# Side-chain replacements in a minibinder against a Psilocybe DUF6593 protein

The target was a DUF6593 domain-containing protein from Psilocybe, possibly a single domain of it.

Target sequence: MYTNPFGSSGPSYGSLPLADNPSFMKFTFDTRRSGILNCNIIGPNTLVYFNVSSSSTITTISRRNGDVYATIEWTRHPIMQIYGETGRQLTAEWIRLSPDRIQRMVTIRGRNFFWIPRGSRICLYGDDDETSGLSGEIAHISRADREVALHISLLAFNTGFLDTCVLATVLFMSGRNID

Starting binder sequence: MSDSSATFADYLEDSVELFLSQGPSKERIRAFVEKNEQRLAVLAKLSDPRSRAAYKLGRKILDRFIAKVKS

Co-folded model of the target and the binder:
């Protein structure tokens, strides 16, 4: 396993962000019992919003109501699908590593978004188009005190980006090759 | 649009019900209201249709909660 930006499990850069930002919602991956591939994802109100469940070959992510919305097939070159959003495709094609390996790009509904490691975080940025309302940092993933957390902006939450961010978090924090 | 249909208003409705069931102190109620007022203020500045709808519904939910906890 050697995904360059994510080969190490621990944060090694910078300090954690300061306290609660009202523009963001925190979703916590309860990895204590069985790691990220078998965990509940808990919202800021302490309710379980998602469940991640895995066999040896497949990971499923389901919503509160039990409906599976995404799958990851752990073949040599893993395959992902987000039901209603993508077809089956390679994870490497969905969350594309840049040639210099410093970032990954995802295209969502025709717009490009960039995951970039920054200190102890992996941050999601929208493109520079101010007209989208999704410019700047729209989410970030952090690991502290043996927890994985996804912070997502209220705008990104309300415009349907949570599912995508959850899947990306699972992929990045799985410790597995995703290319 | 995606199947991911949850909005801040949905989140707030669930949050209010859970929070009330916990029998919170006056201090905790004040903090809960303050935090969610800040979030609604953020939503009020957003122009997309889903955020505007979430603001309108969330505003009603929080106002109802405030009215209920005022004695």
């Amino acid at each position: 396993m050697y995904t360059n930006p994510f080969g190490s499990s621990g944060p090694s850069y910078g300090s954690l962000p300061l306290a609660d930002n009202p523009s963001f919602m925190k979703f916590t991956f309860d990895t204590r019992r069985s790691g990220i591939l078998n965990c509940n994802i808990i919202g800021p109100n302490t309710l379980v919003y998602f469940n991640v469940s895995s066999s040896s070959t497949i990971t499923t992510i389901s919503r509160r109501n039990g409906d599976v919305y995404a799958t990851i097939e752990w073949t040599r070159h893993p395959i992902m699908q987000i039901y209603g959003e993508t077809g089956r495709q390679l994870t490497a094609e969905w969350i594309r590593l840049s040639p210099d390996r410093i970032q990954r790009m995802v295209t969502i509904r025709g717009r490009n978004f960039f995951w970039i490691p920054r200190g102890s975080r992996i941050c999601l940025y929208g493109d520079d188009d101010e007209t989208s309302g999704l410019s700047g940092e729209i989410a970030h993933i952090s690991r502290a005190d043996r927890e994985v957390a996804l912070h997502i902006s209220l705008l990104a939450f309300n415009t349907g980006f949570l599912d995508t961010c959850v899947l990306a978090t699972v992929l990045f924090m799985s410790g597995r090759n995703i290319d | 649009m995606s199947d991911s249909s949850a909005t801040f208003a949905d989140y707030l409705e669930d949050s209010v019900e859970l929070f009330l069931s916990q029998g919170p102190s006056k201090e905790r109620i004040r903090a809960f209201v303050e935090k969610n007022e800040q979030r609604l203020a953020v939503l009020a500045k957003l122009s997309d249709p889903r955020s505007r709808a979430a603001y309108k519904l969330g505003r009603k939910i929080l106002d109802r909660f405030i009215a209920k906890v005022k004695s």

Every structure and outcome described here was computed, and none rests on a binding measurement.

## Step 1. L18V/Q38E/A54G

L18V/Q38E/A54G was far inferior by the score to the starting binder, which remained the template, the best design so far. V18 still rested against target L47, but E38 only grazed target P22, where glutamine had packed, and G54 lost alanine's faint contact with target N158. Valine and glycine also suit helices less well than the residues they replaced, although no single cause was isolated.

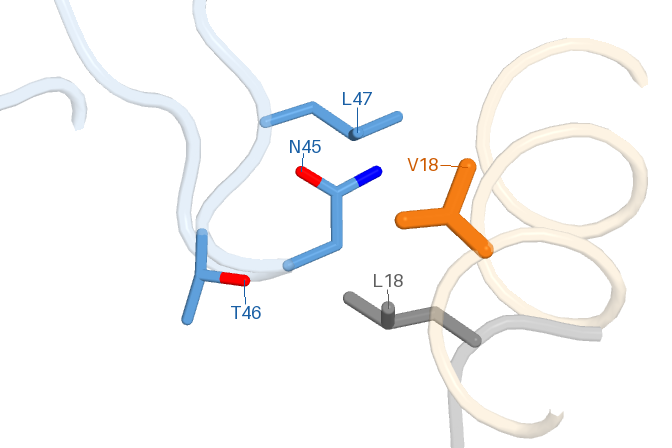
L18V beside target N45, T46 and L47, with the old side chain in gray, the new one in orange and target residues in blue. Only one of the repeated predictions is pictured each time, with dashes for its possible hydrogen bonds; the text follows the consensus of the predictions, so the two can differ.

## Step 2. L43T/R50S/S51L

The calculation strongly disfavored L43T/R50S/S51L, and the template was kept. Binder L43 had lain against target L154, R50 had hydrogen-bonded to the backbone of target N158, and S51 had brushed target L155 and N158. Shorter side chains at 43 and 50 may have fallen short of these partners, but the variant could not be placed reliably, so its contacts were unknown.

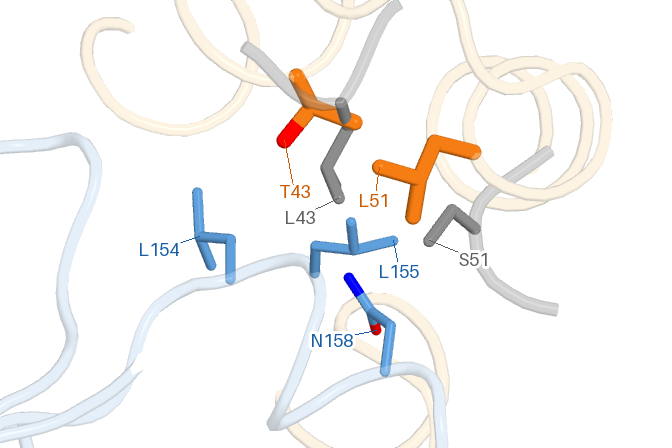
S51L and L43T with target L154, L155 and N158.

## Step 3. Y11H

Y11H was predicted to bind better and became the template. Tyrosine, in the first helix, had packed against target M25, P44 and N45. Histidine kept M25 and P44 while resting against target Y49 and hydrogen-bonding to it, and binder S15 now packed against N45. The smaller ring probably fitted this partly polar site more comfortably.

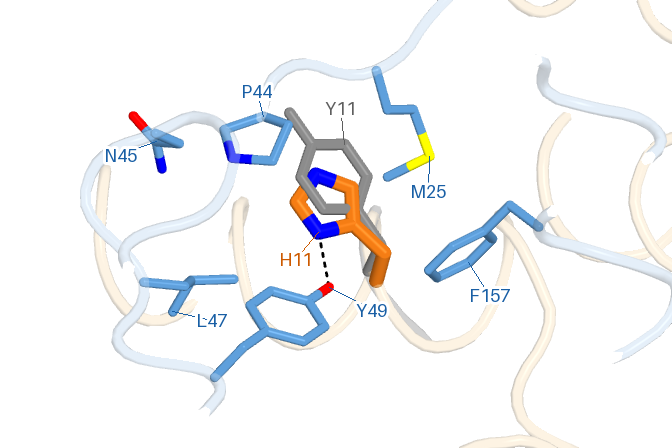
Y11H among target M25, P44, N45, L47, Y49 and F157.

## Step 4. F8L

F8L was predicted to bind much worse and was discarded. Phenylalanine, in the first helix, had bridged the hydrophobic side chains of target M25 and L154, with a backbone hydrogen bond to target N158. The leucine variant had no dependable docked position, suggesting that the broad aromatic ring helped anchor the binder.

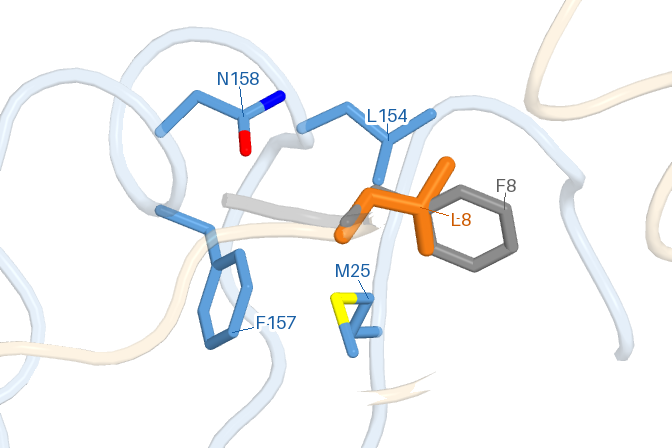
F8L with target M25, L154, F157 and N158.

## Step 5. F19L

By the score, F19L was superior, and it was carried forward. Phenylalanine had only skimmed target N45, and leucine made no lasting contact with the target. Binder H11, however, gained packing against target F157. The benefit was probably indirect, perhaps through a change in how the first helix sat.

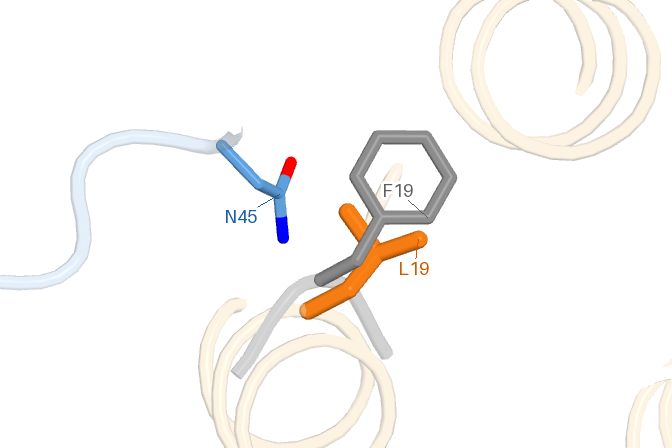
F19L near target N45.

## Step 6. D3E

The calculation was essentially indifferent to D3E, and the template stood. Aspartate, in the N-terminal loop, had lain against target R63 and formed a salt bridge with it, whereas glutamate found no steady partner. That bridge, made from a presumably mobile tail, seemed to contribute little.

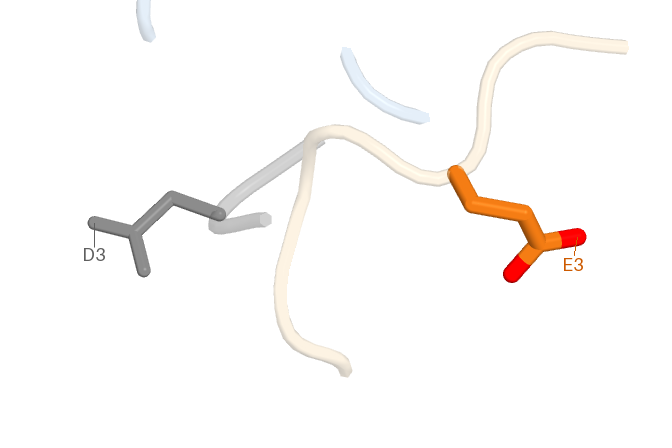
D3E, with the old binder laid onto the new pose and no target residue near enough to be drawn.

## Step 7. R39Q

R39Q was favored by the calculation and entered the template. Arginine, in the second helix, had packed against target P22 and L154. Glutamine kept P22 and added a hydrogen bond to the backbone of target F24. A neutral amide able to pair with the backbone apparently suited this uncharged patch, even though binder Q38 lost its packing on P22 and binder L43 its packing on L154.

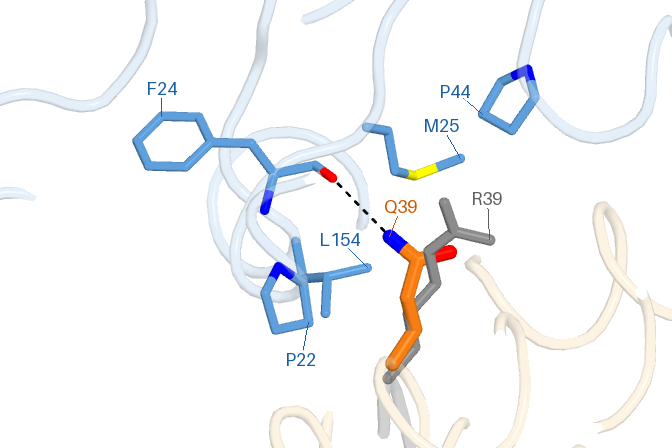
R39Q with target P22, F24, M25, P44 and L154.

## Step 8. T7P

T7P was about level with the template by the score and was not retained. Just before the first helix, proline packed against target F157 and N158, which threonine had scarcely reached. Binder L43 regained target L154, while binder R50 traded its hydrogen bond to the N158 backbone for packing on that residue. These gains and losses may have cancelled.

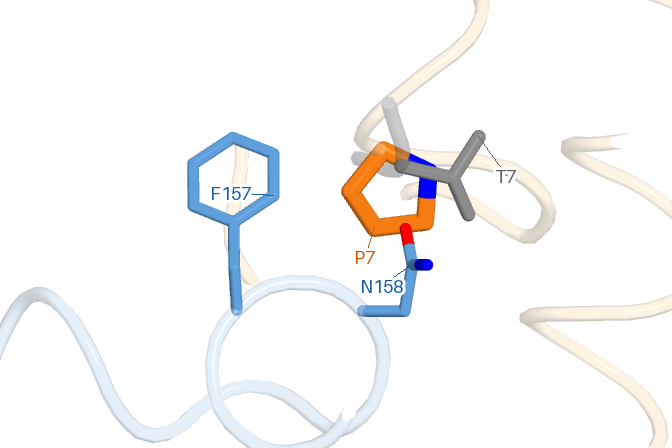
T7P beside target F157 and N158.

## Step 9. F8L

On the template now carrying Y11H/F19L/R39Q, F8L was far inferior by the score and was dropped. Leucine preserved the packing on target M25 and L154 and the backbone hydrogen bond to target N158. Binder Q38 and Q39 even gained packing on target P22 and L154, respectively. The contacts did not explain the loss, though leucine may have filled the site less completely.

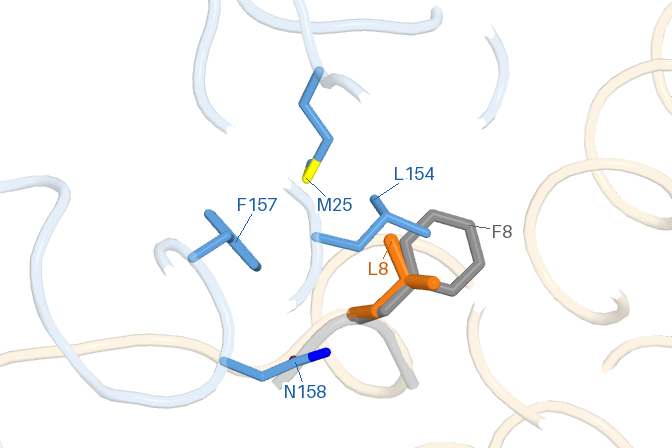
F8L against target M25, L154, F157 and N158.

## Step 10. V42T

Predicted binding was little changed by V42T, so valine stayed. Threonine, similar in shape, sat in the second helix against the same target residues, P22, S23 and L154. This site appeared to accept a hydroxyl without rewarding it.

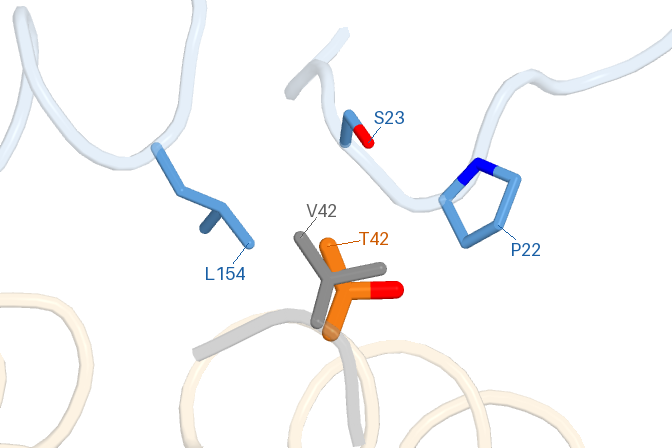
V42T with target P22, S23 and L154.

## Step 11. H11I/S15G/N36Y

H11I/S15G/N36Y was predicted to bind better, and all three replacements joined the template. Isoleucine kept histidine's packing against target M25, P44, Y49 and F157, a largely hydrophobic group suited to an aliphatic side chain. It lost the hydrogen bond to Y49 but bonded to target N45 through its backbone. G15 gave up serine's hydrogen bond and packing with N45, while Y36 reached from the second helix to bond with that residue, which asparagine had hardly touched.

Elsewhere, binder D14 gained a hydrogen bond to target Y49, A6 packed against it, and S5 bonded to target R63. Binder F8 and R50 lost their hydrogen bonds to target N158, and binder F32 left N45. The gain could not be assigned to any one replacement.

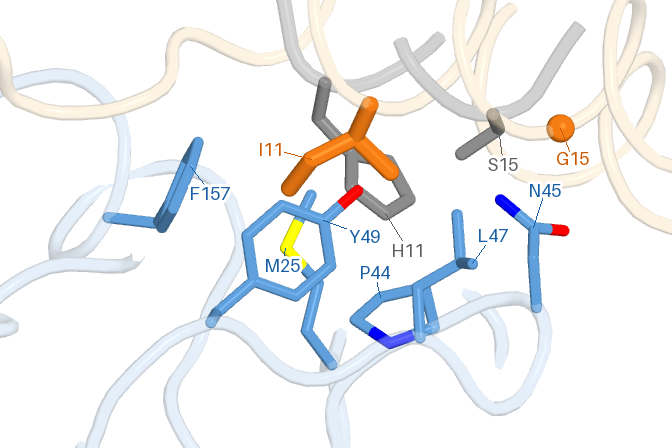
H11I and S15G among target M25, P44, N45, L47, Y49 and F157.

## Step 12. S4D

S4D was neither favored nor disfavored by the calculation and was set aside. Serine, in the N-terminal loop, had hydrogen-bonded to target R63, whereas aspartate lay near the like charge of target D67. A new hydrogen bond from binder S5 to target D163 suggested that the tail could rearrange at little cost.

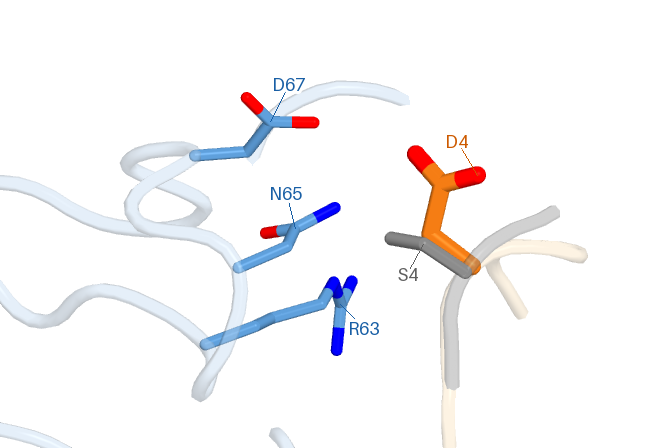
S4D near target R63, N65 and D67.

## Step 13. S4Y

With S4Y the score was much the same, and the template was unchanged. Tyrosine made only glancing contact with target R63 in place of serine's hydrogen bond, and binder D14 lost its packing on target L47 and its bond to target Y49. Position 4 thus seemed to tolerate very different side chains.

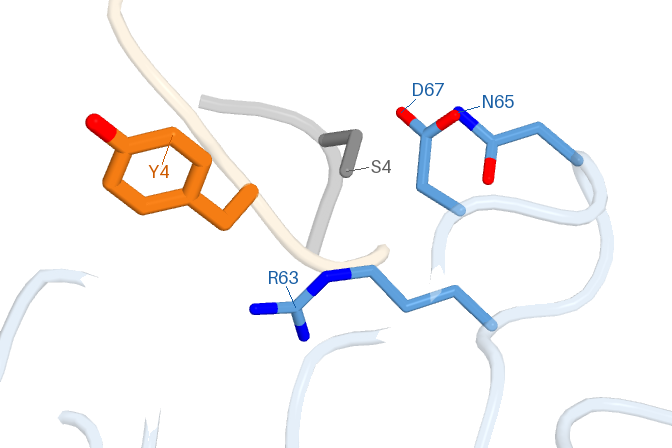
S4Y near target R63, N65 and D67.

## Step 14. V42Q

V42Q was predicted to bind about as well as the template and was not adopted. Glutamine kept valine's packing against target P22 and S23 and added a hydrogen bond to S23. It left target L154, which binder L46 took up, plausibly making the exchange an even one.

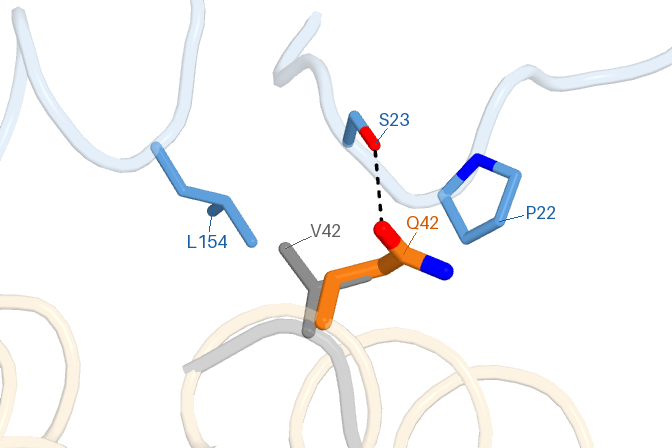
V42Q with target P22, S23 and L154.

## Step 15. F8L

The calculation disfavored F8L on the template bearing H11I/S15G/N36Y, and phenylalanine was kept. Leucine held target L154 but lost target M25. Binder S5 also lost its bond to target R63, and A6 its packing on target Y49. L8 gained a backbone hydrogen bond to target N158, and binder R50 switched from packing on N158 to bonding with its backbone, but these apparently could not compensate for the smaller side chain.

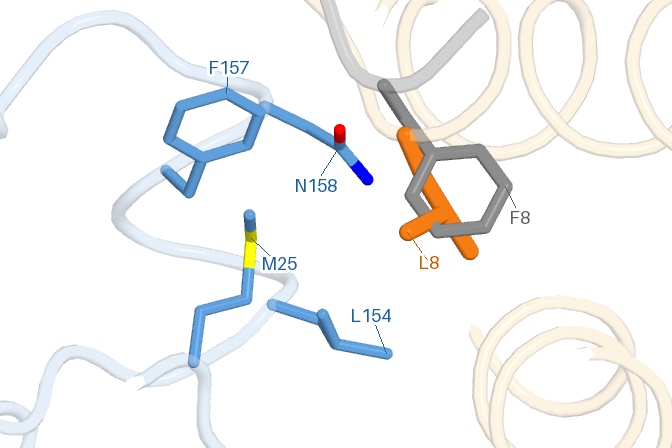
F8L beside target M25, L154, F157 and N158.

## Step 16. D10Y/K35P/L43Y

Much worse binding was predicted for D10Y/K35P/L43Y, which was rejected. Y10 and P35 lost the marginal contacts that aspartate had made with target R64 and lysine with target P44 and N45. Y43 kept leucine's packing on target L154, added packing on target N158, and hydrogen-bonded to N158 and the L154 backbone. However, binder F8 lost both target M25 and L154, and binder D14 lost its bond to target Y49. The bulky tyrosine may have displaced F8, or proline may have distorted the second helix.

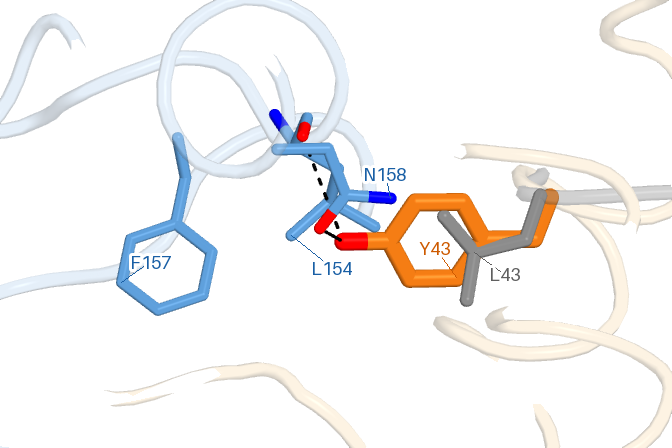
L43Y with target L154, F157 and N158.

## Step 17. M1L

M1L made no appreciable difference to the score, and the template stood. Leucine settled against target G160, whereas methionine had made no persistent contact. A small contact at the very end of the chain was probably too peripheral to matter.

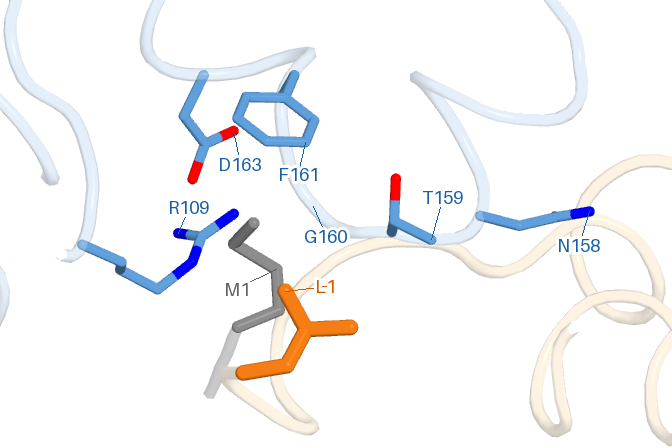
M1L near target R109, N158, T159, G160, F161 and D163.

## Step 18. L18A/L46R/A54G

L18A/L46R/A54G was inferior by the score and was not carried forward. A18 still met target L47, though with a smaller side chain, and G54 lost alanine's slight contact with target N158. In the loop after the second helix, R46 merely brushed target S132, G133 and L155, whereas leucine had packed on L155. Binder D14, D48 and S51 also lost contacts with target L47, L155 and N158, respectively, while S5 gained a bond to target D163. Reduced hydrophobic packing was a plausible cause, but the replacements were not separated.

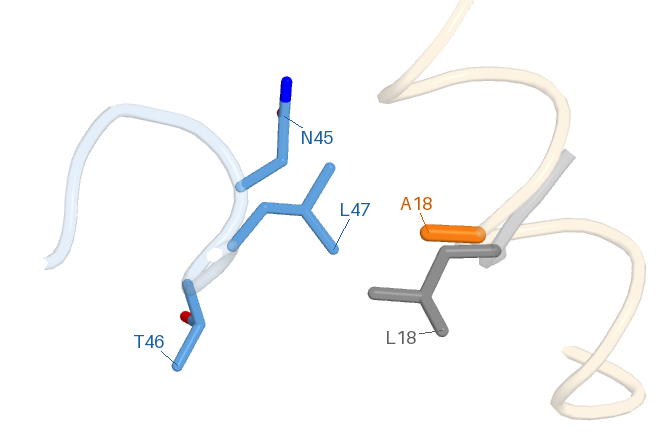
L18A beside target N45, T46 and L47.

## The final design and the preferences of the target

The best design overall came from step 11 and differed from the start by Y11I/S15G/F19L/N36Y/R39Q. It was far superior to the starting binder by the score, and its interface was predicted with confidence.

Final binder sequence: MSDSSATFADILEDGVELLLSQGPSKERIRAFVEKYEQQLAVLAKLSDPRSRAAYKLGRKILDRFIAKVKS

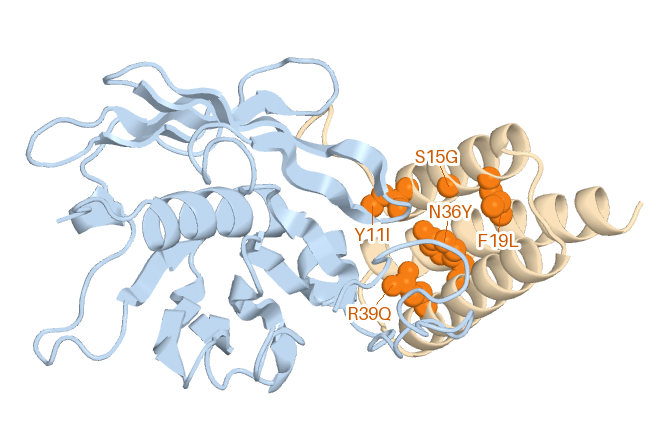
The final complex, with the target in pale blue, the binder in pale orange and side chains that differ from the start as orange spheres.

The predictions favored a hydrophobic center built on binder F8, spanning target M25 and L154, and on position 11, facing target M25, P44, Y49 and F157. Phenylalanine was preferred to leucine at 8 on every template tested. At 11, histidine was preferred to tyrosine, and isoleucine was favored in combination with G15 and Y36. Binder L18, L43 and L46 extended the hydrophobic surface over target L47, L154 and L155, although they were only ever replaced alongside other residues.

Around this center, the predictions favored neutral glutamine over arginine at binder position 39, bonding to the backbone of target F24, and leucine over phenylalanine at 19, away from direct contact. Binder Y36 bonded to target N45, and binder D14 to target Y49 and R64, though their individual contributions were untested. Position 42 accepted valine, threonine or glutamine, and replacements in the N-terminal loop changed little. The calculations argued most clearly against shrinking or dislodging F8, and more tentatively against replacing the flanking leucines or introducing proline at 35 or glycine at 54.